# Editing a nanobody against a DUF262 domain-containing protein

The target is a DUF262 domain-containing protein from Actinomycetes.

Target sequence: MSSLKEKPTAATFDVEALVAAAWNGEIRVPHFQRGFRWAREDVRRLFDSIVKGYPVGSLLLWERPAAQQQVTLGALHFDAPATDAAQWVVDGQQRITALANALHPSGQSDQKFALSYNLKNGKFISSPPTADPMVIPLPIVLSPADPEMVRPVPRDCGAP

Starting nanobody, numbered sequentially along the chain: QVQLVETGGGLVQAGGSLRLSCATSGFTFSLYSMGWYRQAPGKERELVASIGILGSTNYADSVKGRFTISRDNAKNTISLEMNSLKPDDTAVYYCNIKSHYESDYENWGQGTQVTVSS

In silico complex, binder last:
């Protein structure tokens, strides 16, 4: 049931599926859009709102063909394949960038995205410089539970 | 452990139709892009169609307009509707996870034979 959409659509998605699609190169950001402009506190507030169930807005996506290209999404880099139907972000690029980076293990190496969940008080905080068993990195907290651990994590998302 | 079980193949005359199905287990299906592949005798396995995590589809030029891939995340299945079949479509058809990366993950099912007679 493939189709090309003539107009952008607003949609809500499961955050896990959206992030997985971003990591897989299915989401494209037009080259004329600005880079990531949020500070770490903006990223933290996004996750705080998600956990509290507050509305965080919709994404506006446009299904259009895309050539093979190297996609940059915050600190992540992907060699995205050509496709007849990519999901181009018309609105919501800061939010998808924040989600994709903060939930990727590589995001722990970037100050803006290095967040953890504090089990003692239920709040998201900056990841500490040393391990703390009560402070869990965000990629671990929000990864799908998988007793077989079968989902591959993208390797080398722009890193050697 | 990942399991992939292909069904629905068979013998059909040229111009006919078949619907293949792939039952999956052992992974969180909704978080992976999936593909249908085929391998004819003496040839390399080739991607025929793929369907992304968000439902976008892509097709090899040789099957565009004739084949339709779909997924059902509630049942952890993907399907391939094949219409206007040609003898050149004769092959064993396989489903699998489609990734950009060459991961150590190589797990193929037995496949399902499709034979198109002229």
């Amino acid at each position: 049931m493939s189709s090309l959409k003539e107009k952008p659509t607003a949609a809500t998605f499961d955050v896990e599926a959206l992030v997985a699609a971003a990591w897989n190169g299915e989401i494209r950001v037009p080259h004329f859009q600005r880079g990531f402009r949020w500070a770490r506190e903006d990223v933290r507030r996004l996750f705080d709102s998600i956990v509290k169930g507050y509305p965080v807005g919709s994404l506006l996506l446009w299904e259009r063909p895309a050539a093979q290209q190297q996609v940059t999404l915050g600190a992540l880099h992907f060699d995205a394949p050509a496709t007849d139907a990519a999901q181009w972000v018309v609105d919501g690029q800061q939010r998808i960038t924040a989600l994709a980076n903060a939930l990727h293990p590589s995001g722990q190496s970037d100050q803006k995205f290095a967040l953890s969940y504090n089990l003692k008080n239920g709040k998201f905080i900056s990841s500490p410089p040393t391990a703390d068993p009560m402070v869990i990195p965000l990629p671990i907290v929000l990864s799908p539970a998988d007793p077989e651990m079968v989902r591959p994590v993208p390797r080398d998302c722009g890193a050697p | 452990q990942v399991q992939l079980v292909e069904t629905g193949g068979g013998l059909v005359q040229a111009g006919g139709s078949l619907r293949l199905s792939c039952a999956t287990s052992g992974f969180t299906f909704s978080l992976y892009s999936m593909g249908w592949y085929r391998q004819a005798p003496g040839k390399e396995r080739e991607l025929v169609a793929s369907i992304g995590i968000l439902g976008s589809t892509n097709y090899a030029d040789s099957v565009k307009g004739r084949f339709t891939i779909s997924r059902d995340n509630a049942k952890n299945t993907i399907s391939l509707e094949m219409n206007s079949l040609k003898p050149d479509d004769t092959a064993v058809y396989y489903c699998n996870i489609k990734s950009h990366y060459e991961s150590d993950y190589e797990n193929w099912g037995q496949g399902t034979q499709v034979t198109v007679s002229s």

All structures and binding changes here come from computer prediction, not laboratory measurement.

## Step 1: I53->V and D104->E

Q: The binder's I53, in CDR2, rests against target A17, A20, A21, N24 and E26, with a backbone hydrogen bond to E26. D104, in CDR3, has no stable contact. What is the likely effect of I53->V with D104->E?

A: Likely a large loss in binding relative to the parent, the best design so far. No reliable pose emerges. Valine may be too short to cover the alanine-rich helix, though either edit could be responsible.

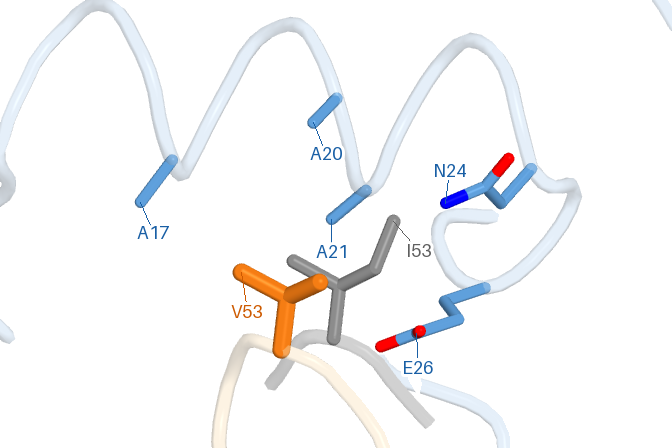
Close-up of I53->V (old side chain gray, new one orange) with target A17, A20, A21, N24 and E26 in blue. These views use one predicted model apiece and draw its polar contacts as dashes; the text follows the consensus of the predictions, so the two can differ.

## Step 2: L54->Y and D104->N

Q: L54, in CDR2, lies against target F13, A21 and I27, while D104 makes no lasting contact. How does L54->Y with D104->N fare against the parent?

A: It is predicted to fare far worse, with no dependable placement. Tyrosine may crowd this hydrophobic patch, but both failed variants also change D104, which could matter indirectly.

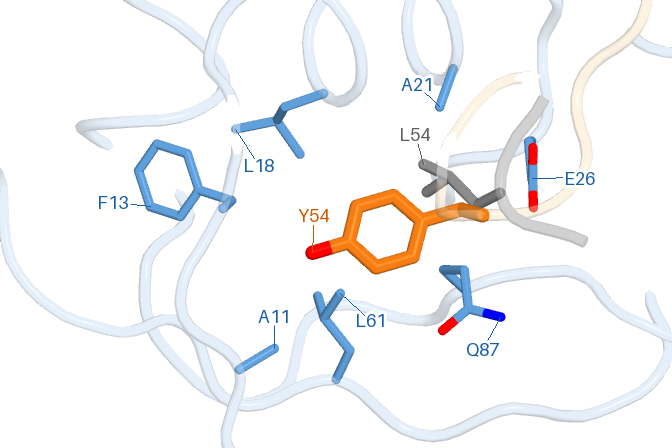
Close-up of L54->Y with target F13, L18, A21 and Q87.

## Step 3: S56->F and Y101->W

Q: S56, in CDR2, touches target A85 and hydrogen-bonds to its backbone and to Q87. Y101, in CDR3, grazes target W23 and F78. Are S56->F and Y101->W a good idea for binding?

A: Predicted binding drops. The pose shifts, with F56 against target F13 and Q87, and W101 against V150 and R151. Binder S33 gains hydrogen bonds to target N24 and E26, but those of S56 are gone. The larger rings may push the binder off its seat.

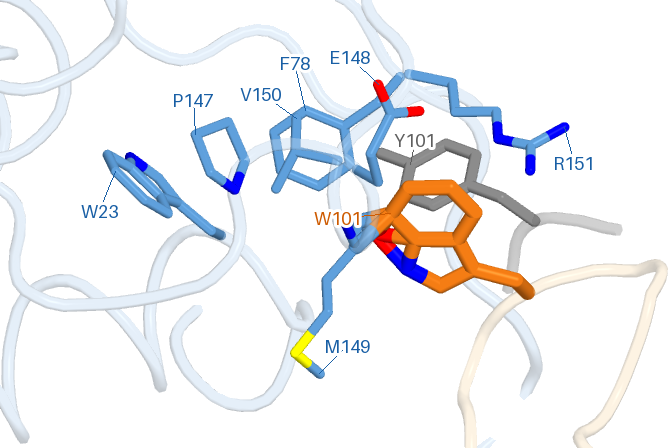
Close-up of Y101->W with target W23, F78, V150 and R151.

## Step 4: S30->R

Q: S30, in CDR1, has no regular contact with the target. What does S30->R do to affinity?

A: Predicted affinity increases, and this variant becomes the parent. R30 forms salt bridges with target D14 and E16, and binder N58 gains a hydrogen bond to target T83. The long, positive side chain probably helps by reaching acidic groups that serine cannot.

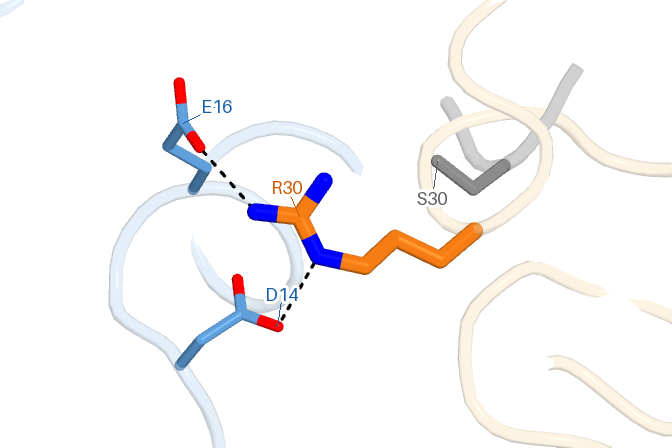
Close-up of S30->R with target D14 and E16.

## Step 5: R30->G and H100->Y

Q: R30 pairs with target D14 and E16. H100, in CDR3, touches and hydrogen-bonds to target N24. What is the binding consequence of R30->G with H100->Y?

A: Reduced binding is predicted, so the parent stays. In a shifted pose, G30 only brushes target A17, and Y100 meets N24 without hydrogen bonds. Losing the salt bridges probably costs something, and the tyrosine may add to that.

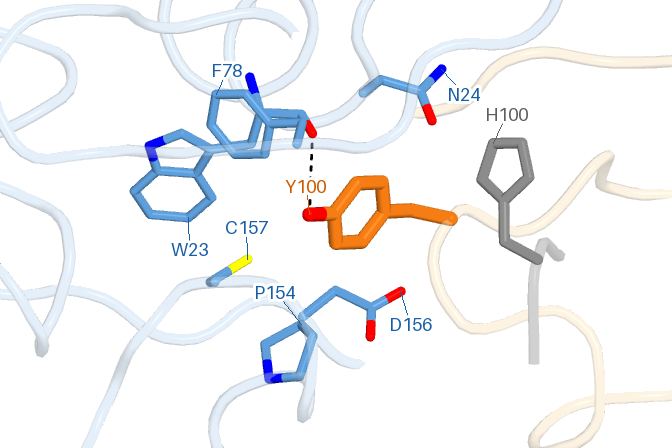
Close-up of H100->Y with target W23, N24, F78 and P154.

## Step 6: S33->K and I53->F

Q: S33, in CDR1, lightly touches target N24 and E26, while I53 covers A17, A20, A21 and E26. What is the likely effect of S33->K with I53->F?

A: Likely a large loss in binding, with no trustworthy pose. Lysine could in principle pair with E26, but either enlarged side chain may lack room so near the helix.

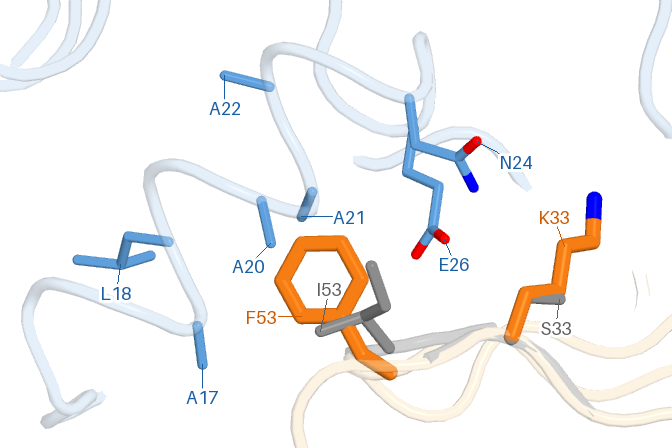
Close-up of I53->F and S33->K, laid onto the parent's pose, with target A17, A20, A21, N24 and E26.

## Step 7: I53->L and N58->Q

Q: I53 sits on the same helix, and N58, in CDR2, hydrogen-bonds to target T83 and the D84 backbone. How does I53->L with N58->Q fare?

A: It is predicted to fare far worse, again without a reliable pose. Smaller, larger and equal-sized replacements for I53 have all failed, suggesting that isoleucine's particular shape matters. Each came with a second edit, however, and here the longer glutamine could disrupt the hydrogen bonds.

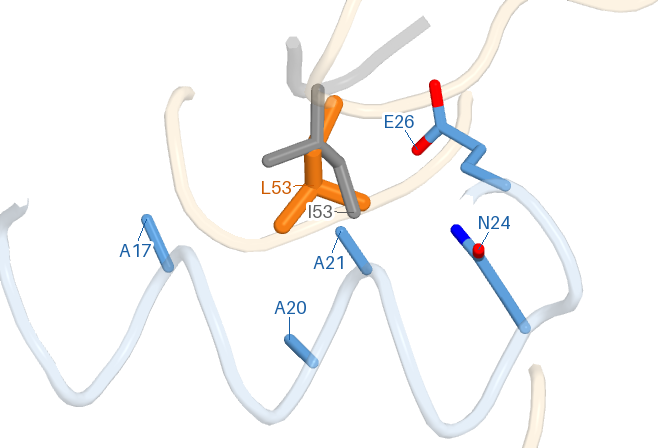
Close-up of I53->L with target A17, A20, A21, N24 and E26.

## Step 8: L31->N and Y101->F

Q: L31, in CDR1, leans on target E16 and A17, and Y101 on target P154. Is L31->N with Y101->F a good idea?

A: Modelled binding falls, and the parent stands. N31 contacts target E16 and A20 and hydrogen-bonds to the backbones of A17 and P144. F101 keeps P154, and binder T28 gains hydrogen bonds to target D146. These contacts do not explain the loss, though burying a polar group in place of leucine may be costly.

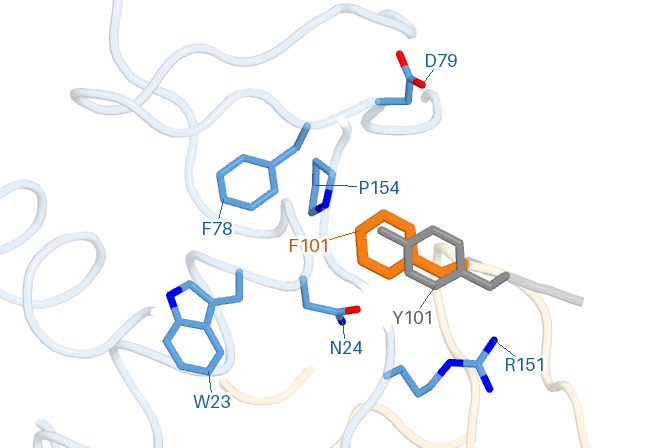
Close-up of Y101->F, the parent laid onto the new pose, with target W23, F78 and P154.

## Step 9: Y32->F and E102->Y

Q: Y32, in CDR1, skims target D146, and E102, in CDR3, has no stable contact. What do Y32->F and E102->Y do to affinity?

A: Computed affinity increases, and both edits carry forward. The pose shifts so that F32 rests on target S143 and P144, and Y102 on L142. Binder V2 and I97 also reach P144, and the H100 backbone hydrogen-bonds to target N24. Covering this largely nonpolar loop probably helps, though neither edit is tested alone.

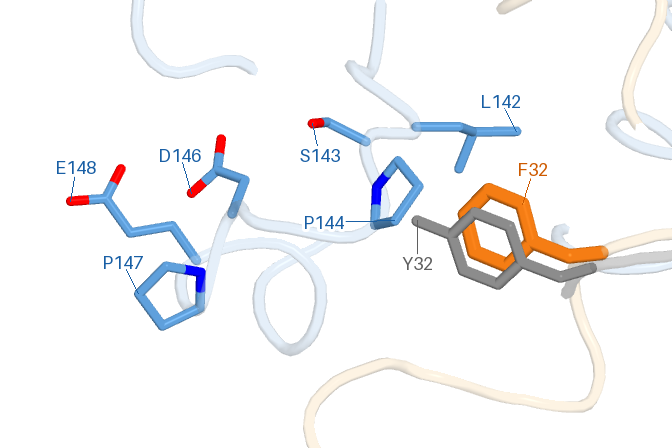
Close-up of Y32->F with target L142, S143, P144 and D146.

## Step 10: K98->R

Q: K98, in CDR3, makes only glancing contact with target N24. What is the binding consequence of K98->R?

A: Predicted binding is essentially unaltered, so the parent stays. R98 likewise just brushes N24, apparently finding no acidic partner.

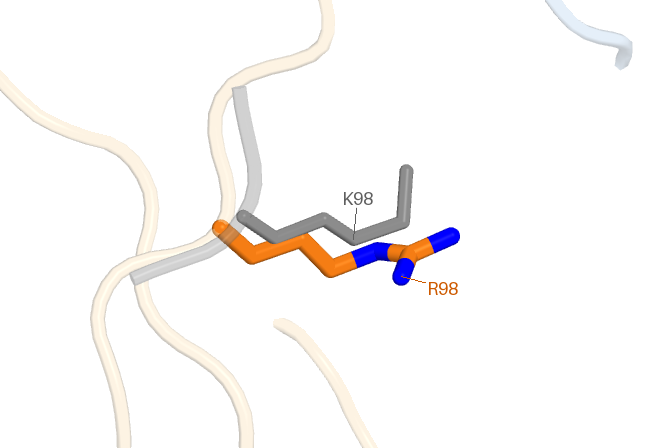
Close-up of K98->R, with no target residue near enough to draw.

## Step 11: S33->A

Q: S33 sits at the fringe of target N24 and E26. What is the likely effect of S33->A?

A: Likely no real change, and the edit is not kept. A33 makes the same faint contacts, so the serine hydroxyl seems to contribute little.

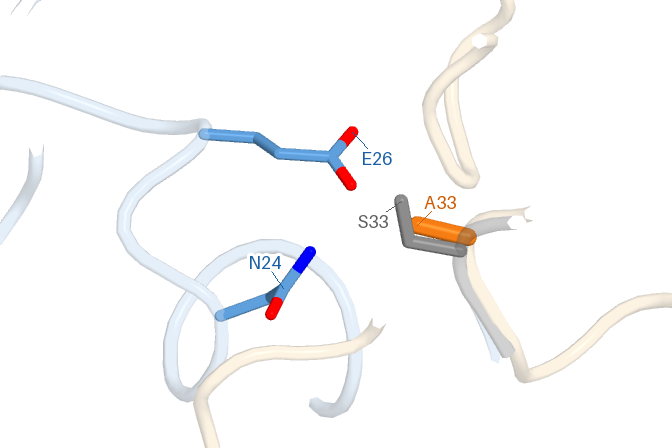
Close-up of S33->A with target N24 and E26.

## Step 12: G26->L and Y102->N

Q: G26, in CDR1, grazes target P144, and Y102 lies on target L142. How does G26->L with Y102->N fare?

A: It is predicted to fare worse than the parent. L26 reaches target P147, but N102 makes no lasting contact, and binder H100 loses target P81. The result fits a useful ring at 102, although replacing the flexible glycine could also strain CDR1.

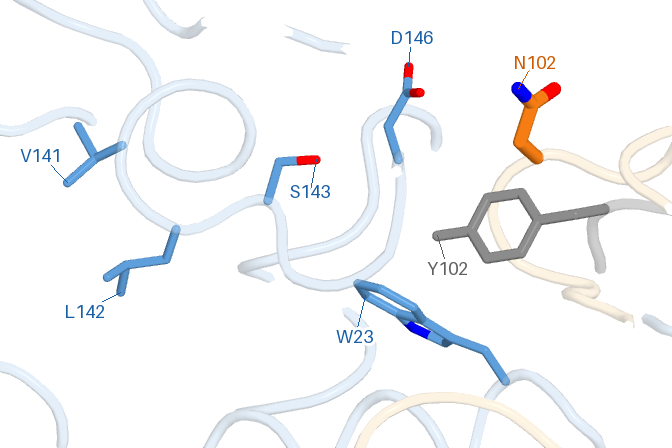
Close-up of Y102->N with target V141, L142 and S143.

## Step 13: K98->G

Q: K98 still only brushes target N24. Is K98->G a good idea or a bad one?

A: Neither, really. Predicted binding holds steady, and the parent remains. G98 has no stable contact. With arginine also neutral, this side chain appears unimportant for binding.

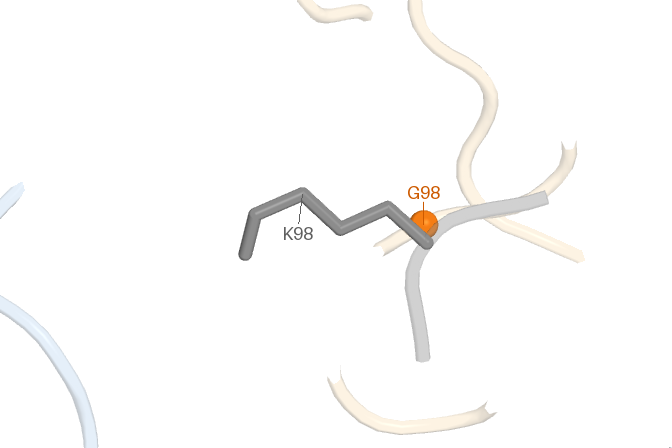
Close-up of K98->G, with no target residue within drawing range.

## Step 14: S56->G and S103->G

Q: S56 touches target A85 and hydrogen-bonds to its backbone, while S103, in CDR3, has no regular contact. What do S56->G and S103->G do to affinity?

A: Predicted affinity increases, making this the new parent. G56 only skims target E63, A85 and Q87, and G103 still has no stable contact. Nearby, the backbone of binder Y101 gains a hydrogen bond to target N24, and Y102 reaches target S143. Glycine may let the loops settle more closely, but the two edits cannot be separated.

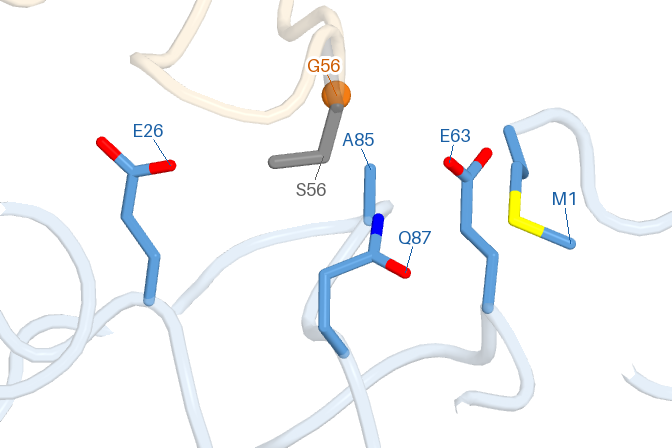
Close-up of S56->G with target E63, A85 and Q87.

## Step 15: R30->Y and Y101->T

Q: R30 forms salt bridges with target D14 and E16. Y101 lies against target W23 and H104, and hydrogen-bonds to H104 and, through its backbone, to N24. What is the binding consequence of R30->Y with Y101->T?

A: Reduced binding is predicted, and neither edit is kept. Y30 touches target D14 and A17 but carries no charge, and T101 makes only a hydrogen bond to the W23 backbone. Losing the salt bridges, the aromatic contacts or both probably explains the drop.

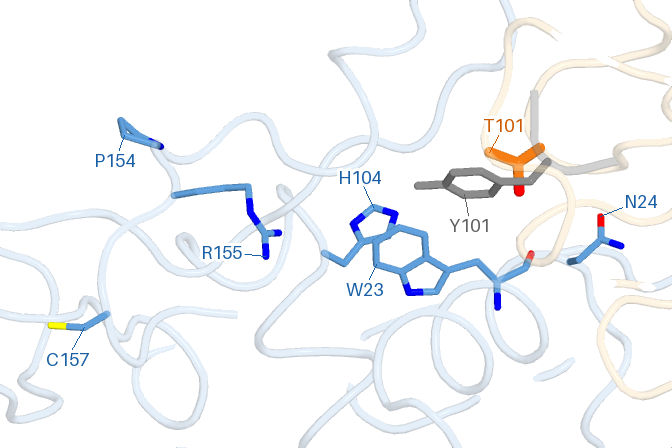
Close-up of Y101->T with target W23, N24 and H104.

## The design with S30->R, Y32->F, S56->G, E102->Y and S103->G

The best design comes from step 14. It is predicted to bind far better than the starting nanobody, with a confidently modelled interface.

Final sequence: QVQLVETGGGLVQAGGSLRLSCATSGFTFRLFSMGWYRQAPGKERELVASIGILGGTNYADSVKGRFTISRDNAKNTISLEMNSLKPDDTAVYYCNIKSHYYGDYENWGQGTQVTVSS

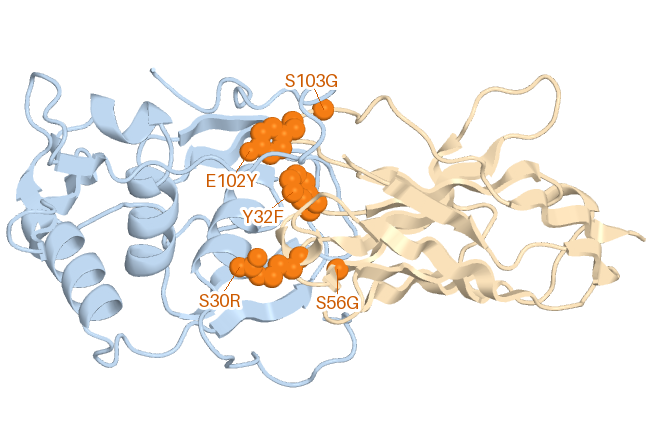
The whole final complex, with the target pale blue, the binder pale orange and side chains that differ from the start as orange spheres.

## What this target wants from a binder

The predictions favor aliphatic side chains at binder L31, I53 and L54, covering the target helix from E16 to A21, with the backbones of 53 and 54 hydrogen-bonding to target E26. They favor a positive charge at binder position 30, facing target D14 and E16; arginine there is the only gain traced to a single edit.

The target's L142 to P144 loop appears to suit nonpolar and aromatic partners, namely binder F32, I97 and Y102. Binder H100 and Y101 hold target N24 through their backbones, with H100 also meeting D79 and P81, and Y101 meeting W23 and H104. Polar N58 and positive K64 on the binder complement target T83 and D84. Glycines at binder positions 56 and 103 are favored as a pair, while 98 tolerates arginine or glycine and 33 tolerates alanine.

The predictions argue against replacing I53 or Y101, removing the charge at 30 or the ring at 102, making 31 polar, or adding bulk at 33, 54 or 56. Each warning rests on paired edits, so the blame on any one position remains an inference.